# Antibody Fv substitutions at the surface of a bacterial NlpC/P60 protein

The surface covered by this antibody Fv consists mostly of loops, together with a short helical stretch and part of a strand. It belongs to a bacterial NlpC/P60 family protein, of which the sequence shown may be a single domain. All structures and binding effects described here are computed predictions, not measurements.

Target: MTAARSGVGGEYKWGSAEFKSWDASGLVAWVYQDQGVQVPRTAPWTVGTRTESPQPGDLVAQDWNPDRNRWEHVGVYVGQGRMVSAVNESTGTREHPVTQTGSDPVYFDILGGQ

Starting design: VH: EVQLVESGGGLVQPGGSLRLSCAASGFTVSNNQMSWVRQAPGKGLEWVSVIYVEGYTSYADSVKGRFTISRHNSKNTLYLQMNSLRAEDTAVYYCARFLVRSAVWGQGTTVTVSS VL: DIVMTQSPSFLSASVGDRVTITCRASQGIYTFLAWYQQKPGKAPKLLIYAASKLASGVPSRFSGSGSGTEFTLTISSLQPEDFATYYCQQTSEPDAYTFGQGTKLEIK

The two are predicted to dock like this:
Amino acid sequence: MTAARSGVGGEYKWGSAEFKSWDASGLVAWVYQDQGVQVPRTAPWTVGTRTESPQPGDLVAQDWNPDRNRWEHVGVYVGQGRMVSAVNESTGTREHPVTQTGSDPVYFDILGGQ
Amino acid sequence: EVQLVESGGGLVQPGGSLRLSCAASGFTVSNNQMSWVRQAPGKGLEWVSVIYVEGYTSYADSVKGRFTISRHNSKNTLYLQMNSLRAEDTAVYYCARFLVRSAVWGQGTTVTVSS
Amino acid sequence: DIVMTQSPSFLSASVGDRVTITCRASQGIYTFLAWYQQKPGKAPKLLIYAASKLASGVPSRFSGSGSGTEFTLTISSLQPEDFATYYCQQTSEPDAYTFGQGTKLEIK
């Protein structure tokens, strides 16, 4: 959570995962790497377990595109219906309601809630 | 405890069909990416197929068009339908779940394709 | 698909030796590389994930390093139970988790 919130105010940069200069999946990859966990750069959800009981730290995935075989937006859940994500080039990285970037989100437990 | 158990292997003639099953316990198959990996006698590991949580499937070129990965959610079981079998498909077939820090494999089931 | 190439294919060494196995990827995979140990008649066992991180329960004599296209697995002091075949696996492309051809390690 702390790592995700530290990126708030960062710029959106397509194809990047550098601190505060990243796209949506780049922010996610950076946040998990800060926790010692490496996720695939373009498909970070694939190493996680889908959950219907999301916890802070889980991956939020929105807008599945079957033509591209990917979630078009991803971020980090921070609790209470809120997430941190790199939204787009004009908005940058924000903590925001999950519903702002899509409806019907899917959550993945990455950090291995055993 | 997390466990995968393959079944359905056997002897089949070239051109035949076989369906492998992988029963999971300790986790829900439909909530995880699942894979099939095979190993021909005396050979290395070969990735065969994957299914995503979202239903996307992908296949190695050597089996594309002949094999189909699927799952049955209420049975918590992963399947591999193998059609148009060839001698080079002879192998031990493993199902597997690869997460960020762990990998779970079944014990394998043997498929022999021979006249 | 990313092609993984291991060297050597076959290695013979004595108990106590330091051994190194190399894995090369056909394109950059950052540190998305796993190492497995497989003993005859058994399923593979995860040793290393993320190129350098030790899996749970794996002895500290095993270590991994590398990034990009070149990776190594090192056993710092070879033990009799380390007789096995070792495989690398790229985990960069999750829709095609491909493996190296394997390295068979024999203990003299």

Numbering is sequential along each chain, without an antibody numbering scheme. Binder residues carry the label VH or VL, and unlabelled residues belong to the target. The starting design is the initial running best.

## VH Y56R + VL T31I

This design examines VH Y56R + VL T31I, and predicted binding is greatly diminished. Beforehand, VH Tyr56 rests against Asn69 and VL Thr31 hydrogen-bonds to Gln38. Arginine replaces a ring with a flexible, charged chain, and isoleucine lacks a hydroxyl. Either change could be responsible, but no reliable complex emerges to distinguish them.

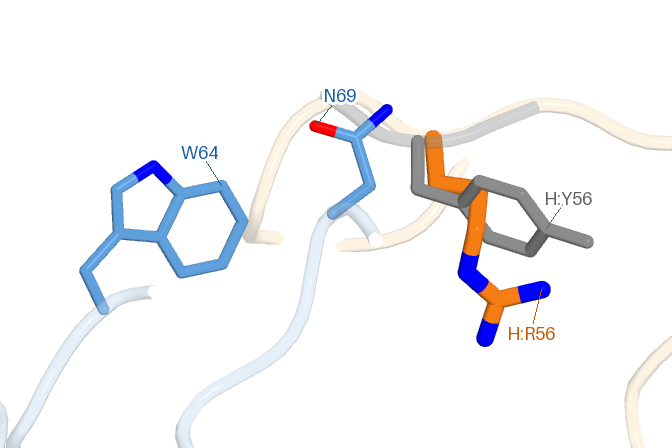
VH Y56R near Trp64 and Asn69, with the old side chain in gray, the new one in orange and target residues in blue. In every panel, a dashed line is a polar contact in that particular model; the text goes by what most predictions agree on, which may be fewer bonds.

## VH E54T + VH R101I

VH E54T + VH R101I probably binds far more loosely than the running best. VH Glu54 lies against Trp64 and Trp71 and hydrogen-bonds to the latter, while VH Arg101 only grazes Val37 and Leu111. The variant cannot be placed with confidence. Threonine may be too short to reach Trp71, although losing the arginine could also matter.

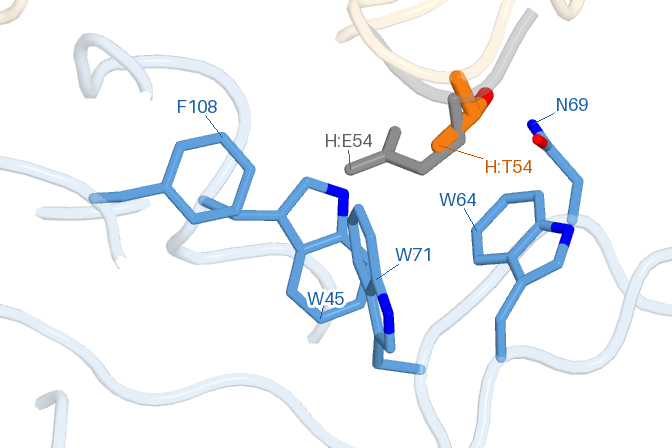
VH E54T with Trp64, Asn69 and Trp71.

## VH R101K + VL T91S

Put simply, VH R101K + VL T91S is predicted to make the binder stick much less tightly. Both substitutions are conservative, and both original residues are peripheral, VH Arg101 brushing Val37 and Leu111, and VL Thr91 brushing Pro40. These light contacts do not explain why the binding mode becomes uncertain.

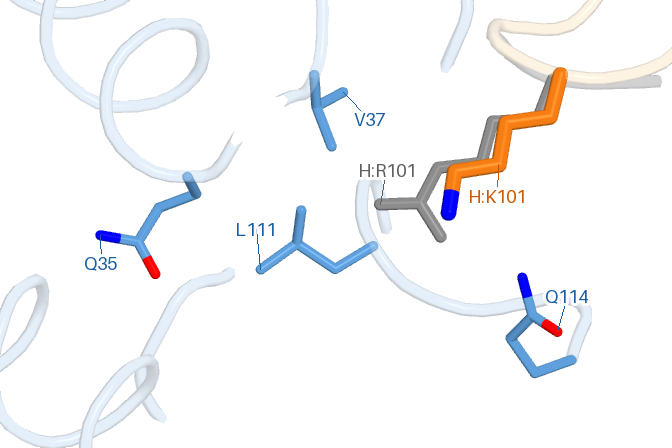
VH R101K with Val37 and Leu111.

## VH N32S + VL Y97F

For VH N32S + VL Y97F, we expect binding far weaker than the running best's. VH Asn32 sits against Thr49 and hydrogen-bonds to it, whereas VL Tyr97 only skims Thr46 and Val47. No dependable arrangement is found. The shorter serine may miss Thr49, but the tyrosine hydroxyl is removed at the same time.

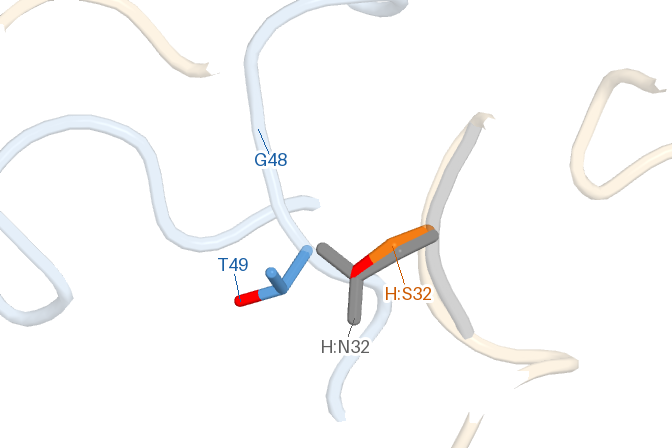
VH N32S with Gly48 and Thr49.

## VH V100T + VL F32M

VH V100T + VL F32M is a probable improvement in binding. In CDR-H3, VH Val100 contacts Val37 and Val47 and pairs its backbone with that of Val47. Threonine keeps the packing but hydrogen-bonds instead to the Ile110 backbone, as its added hydroxyl would allow. VL Met32 covers Gln38, Val39 and Pro40 as phenylalanine did, perhaps adapting more readily to the loop. Neither substitution is isolated, and both enter the running best.

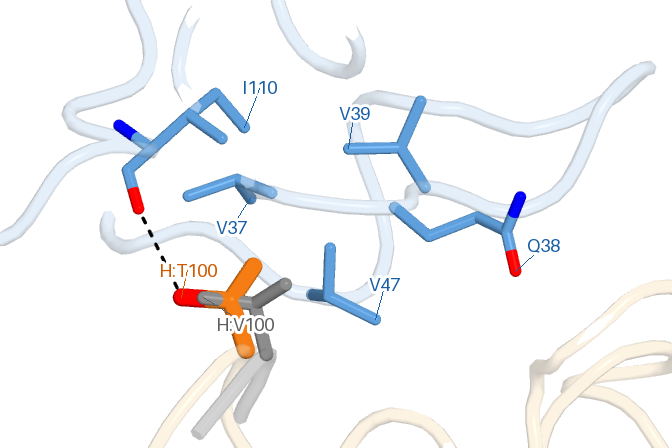
VH V100T with Val37, Val47 and Ile110.

## VH Y52N + VL S92P

With VH Y52N + VL S92P, predicted binding is sharply diminished. VH Tyr52 leans on Thr46 in the helix, and VL Ser92 lies at the fringe of Pro40. The variant has no well-defined placement. Asparagine offers less packing surface than tyrosine, and proline could distort the CDR-L3 backbone.

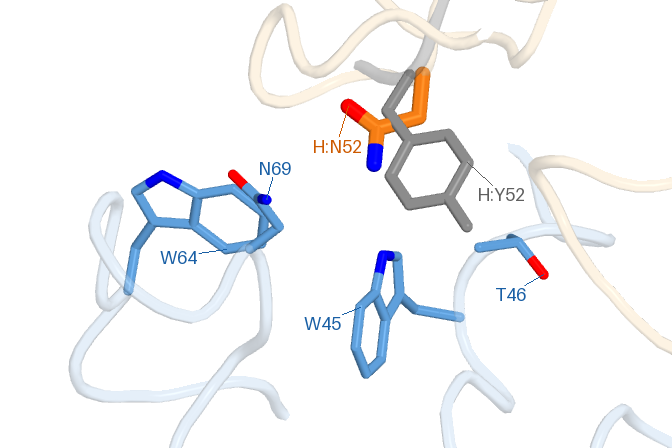
VH Y52N laid onto the earlier design's pose, with Trp45 and Thr46.

## VH Y56F + VH T100E

VH Y56F + VH T100E is probably much looser than the running best. VH Tyr56, which contacts Asn69, loses only its hydroxyl. VH Thr100, which meets Val37, Val47 and the Ile110 backbone, becomes longer and charged. A carboxylate among these nonpolar residues is a plausible cause, though the complex is too uncertain to confirm it.

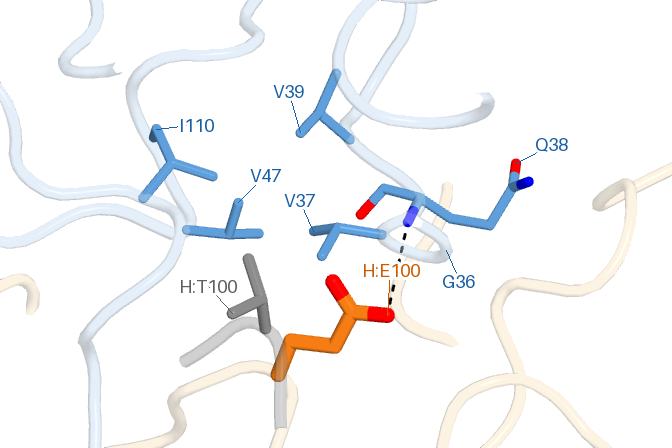
VH T100E with Val37, Val47 and Ile110.

## VH F98L + VH L99W

VH F98L + VH L99W is expected to leave the binder holding on far less tightly. VH Phe98 has no persistent target contact, and VH Leu99 lightly touches Val47, Gly48 and Thr49. No convincing complex results. Tryptophan may crowd this stretch, or the phenylalanine may be needed to support CDR-H3.

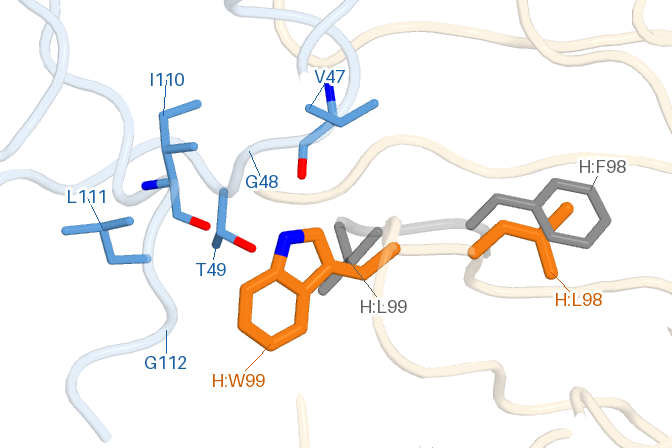
VH L99W + VH F98L laid onto the earlier design's pose, with Val47, Gly48 and Thr49.

## VH N32E + VL M32Q

For VH N32E + VL M32Q, expected binding falls well below the running best's. Glutamate replaces the neutral amide that hydrogen-bonds to Thr49, and glutamine puts a polar group where methionine covers Gln38, Val39 and Pro40. Either could be a mismatch, and the new contacts cannot be assigned reliably.

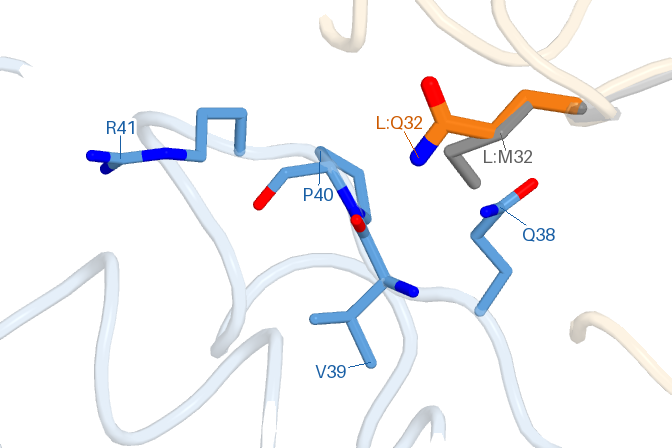
VL M32Q laid onto the earlier design's pose, with Gln38, Val39 and Pro40.

## VH N31D + VL M32F

VH N31D + VL M32F is a probable impairment of binding. VH Asp31 retains asparagine's packing and backbone hydrogen bond with Arg50 and adds a salt bridge to it. The restored VL Phe32 touches the same residues as methionine, and VH Gln33 gains packing against Thr46. These contacts do not account for the decline. An exposed salt bridge may add little, or methionine may fit better than phenylalanine.

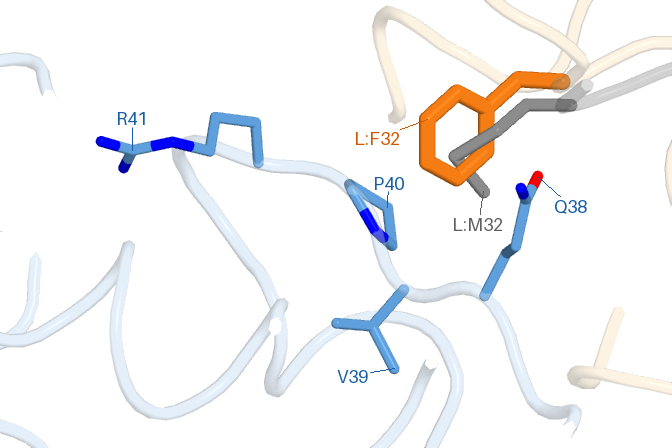
VL M32F with Gln38, Val39 and Pro40.

## VH N31F + VH Y56N

Here VH N31F + VH Y56N is examined, and predicted binding is enhanced. VH Phe31 preserves the packing and backbone hydrogen bond with Arg50 and extends to Glu52, its ring plausibly lying against the aliphatic parts of these charged side chains. VH Asn56, although smaller than tyrosine, contacts Trp64 as well as Asn69. The gain cannot be divided between the substitutions, and both are carried forward.

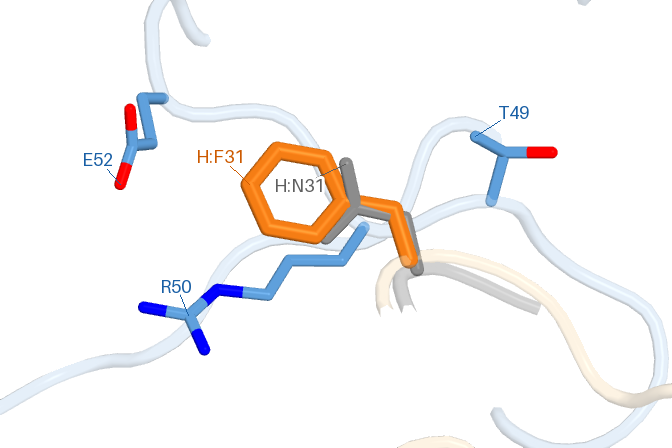
VH N31F with Thr49, Arg50 and Glu52.

## VH E54R + VH T100I

VH E54R + VH T100I probably binds much more loosely than the running best. Arginine reverses the charge beside Trp64 and Trp71 and cannot accept a hydrogen bond from the Trp71 indole. Isoleucine adds bulk near Val37 and Val47 and has no hydroxyl to offer the Ile110 backbone. Both are possible causes, and the variant's position on the target remains unresolved.

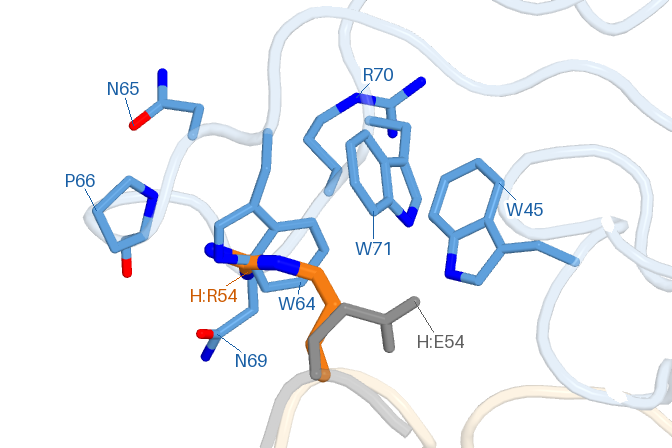
VH E54R laid onto the earlier design's pose, with Trp64, Asn69 and Trp71.

## VH V53M + VL P94T

In short, VH V53M + VL P94T is modelled to stick far less tightly. VH Met53 keeps valine's contact with Phe108 but loses Arg50. VL Thr94 retains proline's contacts with Pro40 and Thr46 and adds a hydrogen bond to Thr46.

Elsewhere, VH Asn56 gains a hydrogen bond to Asn69, VH Leu99 settles against Gly48, and VH Gln33 trades its hydrogen bond to the Thr46 backbone for packing. VH Tyr52 loses its packing against Thr46, and VH Glu54 its hydrogen bond to Trp71. The losses cluster in CDR-H2, suggesting a shift of this loop that the new bonds do not offset.

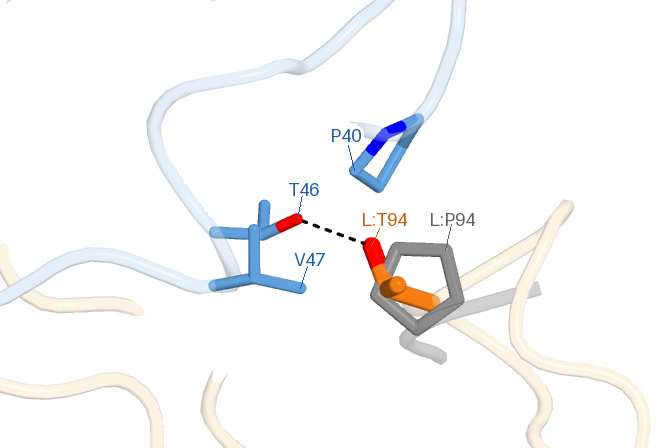
VL P94T with Pro40, Thr46 and Val47.

## VH N32L + VH V53I

For VH N32L + VH V53I, we expect much weaker binding than the running best's. Leucine resembles asparagine in size, but its side chain cannot hydrogen-bond to Thr49. Isoleucine enlarges a valine that contacts Arg50 and Phe108. No trustworthy complex is obtained, so lost polarity and crowding both remain candidates.

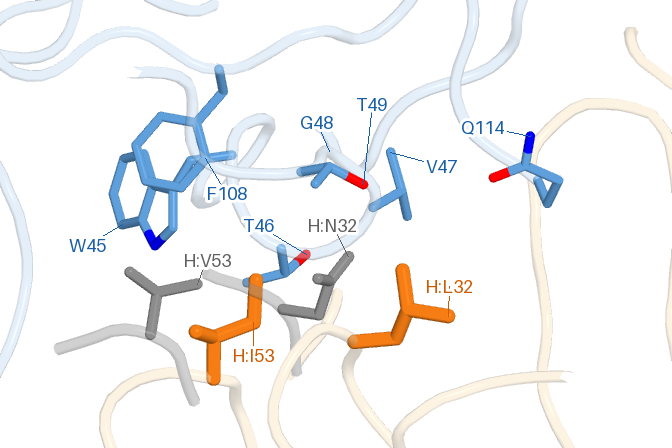
VH V53I + VH N32L with Thr49 and Phe108.

## VH Q33R + VH T100A

VH Q33R + VH T100A is a probable gain in binding. VH Arg33 lies against Thr46, replacing glutamine's hydrogen bond to that residue's backbone. VH Ala100 gives up Val37 and the Ile110 hydrogen bond, but stays against Val47 and restores the backbone pairing with it. VH Leu99 gains packing on Gly48, while a backbone hydrogen bond between VL Thr31 and Gln38 is lost. The smaller alanine may let CDR-H3 sit closer, although arginine could equally supply the gain. Both substitutions are kept.

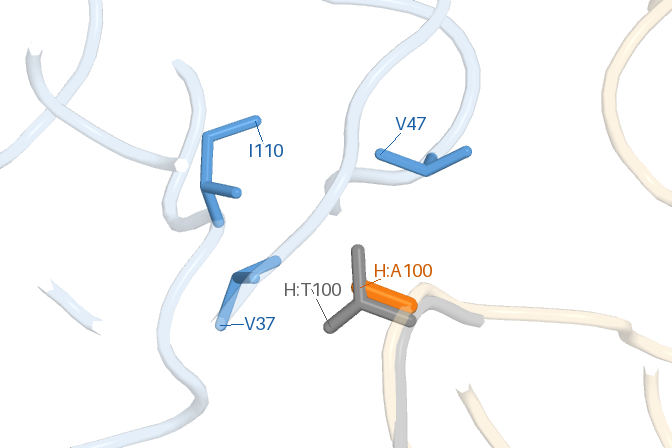
VH T100A with Val37, Val47 and Ile110.

## The final design

The best design overall carries VH N31F + VH Q33R + VH Y56N + VH V100A + VL F32M. It is predicted to bind far better than the starting design, with a confidently modelled interface.

Final design: VH: EVQLVESGGGLVQPGGSLRLSCAASGFTVSFNRMSWVRQAPGKGLEWVSVIYVEGNTSYADSVKGRFTISRHNSKNTLYLQMNSLRAEDTAVYYCARFLARSAVWGQGTTVTVSS VL: DIVMTQSPSFLSASVGDRVTITCRASQGIYTMLAWYQQKPGKAPKLLIYAASKLASGVPSRFSGSGSGTEFTLTISSLQPEDFATYYCQQTSEPDAYTFGQGTKLEIK

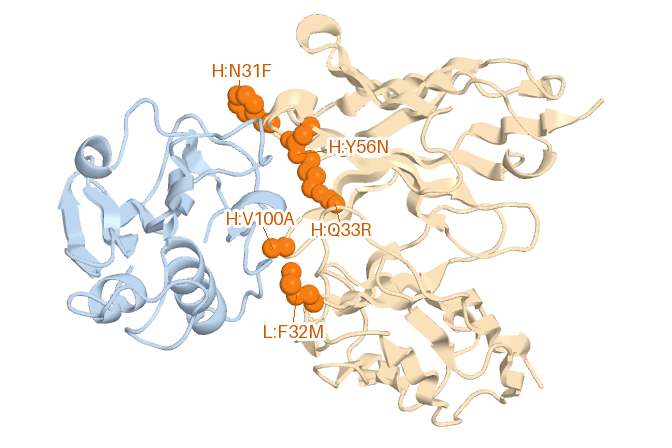
The final complex, with the target in pale blue, the binder in pale orange and side chains that differ from the start as orange spheres.

## What the target favors

Because substitutions come in pairs, preferences at single positions are inferences. Along the target's Thr46 to Glu52 stretch, the predictions favor an aromatic VH Phe31 against Arg50 and Glu52, a neutral hydrogen-bonding VH Asn32 at Thr49, and the broad side chains of VH Arg33 and VH Tyr52 against Thr46. In CDR-H2, they favor compact VH Val53 at Arg50 and Phe108, a hydrogen-bond acceptor such as VH Glu54 at Trp71, and small, polar VH Asn56 near Trp64 and Asn69.

In CDR-H3, they favor a small, uncharged residue at VH 100, where alanine pairs its backbone with Val47. VH Leu99 covers Gly48, and VH Arg101 reaches Val37 and Leu111, hydrogen-bonding to the Leu111 backbone. Nonpolar VL Met32 and VL Pro94 cover the region around Pro40, with VL Tyr30 against Gln38.

The predictions disfavor designs that enlarge VH 53 or VH 99, place glutamate or isoleucine at VH 100, or replace VH Asn32, VH Tyr52, VH Glu54 or VH Arg101. An added salt bridge or hydrogen bond does not by itself signal stronger predicted binding, particularly when established contacts are lost.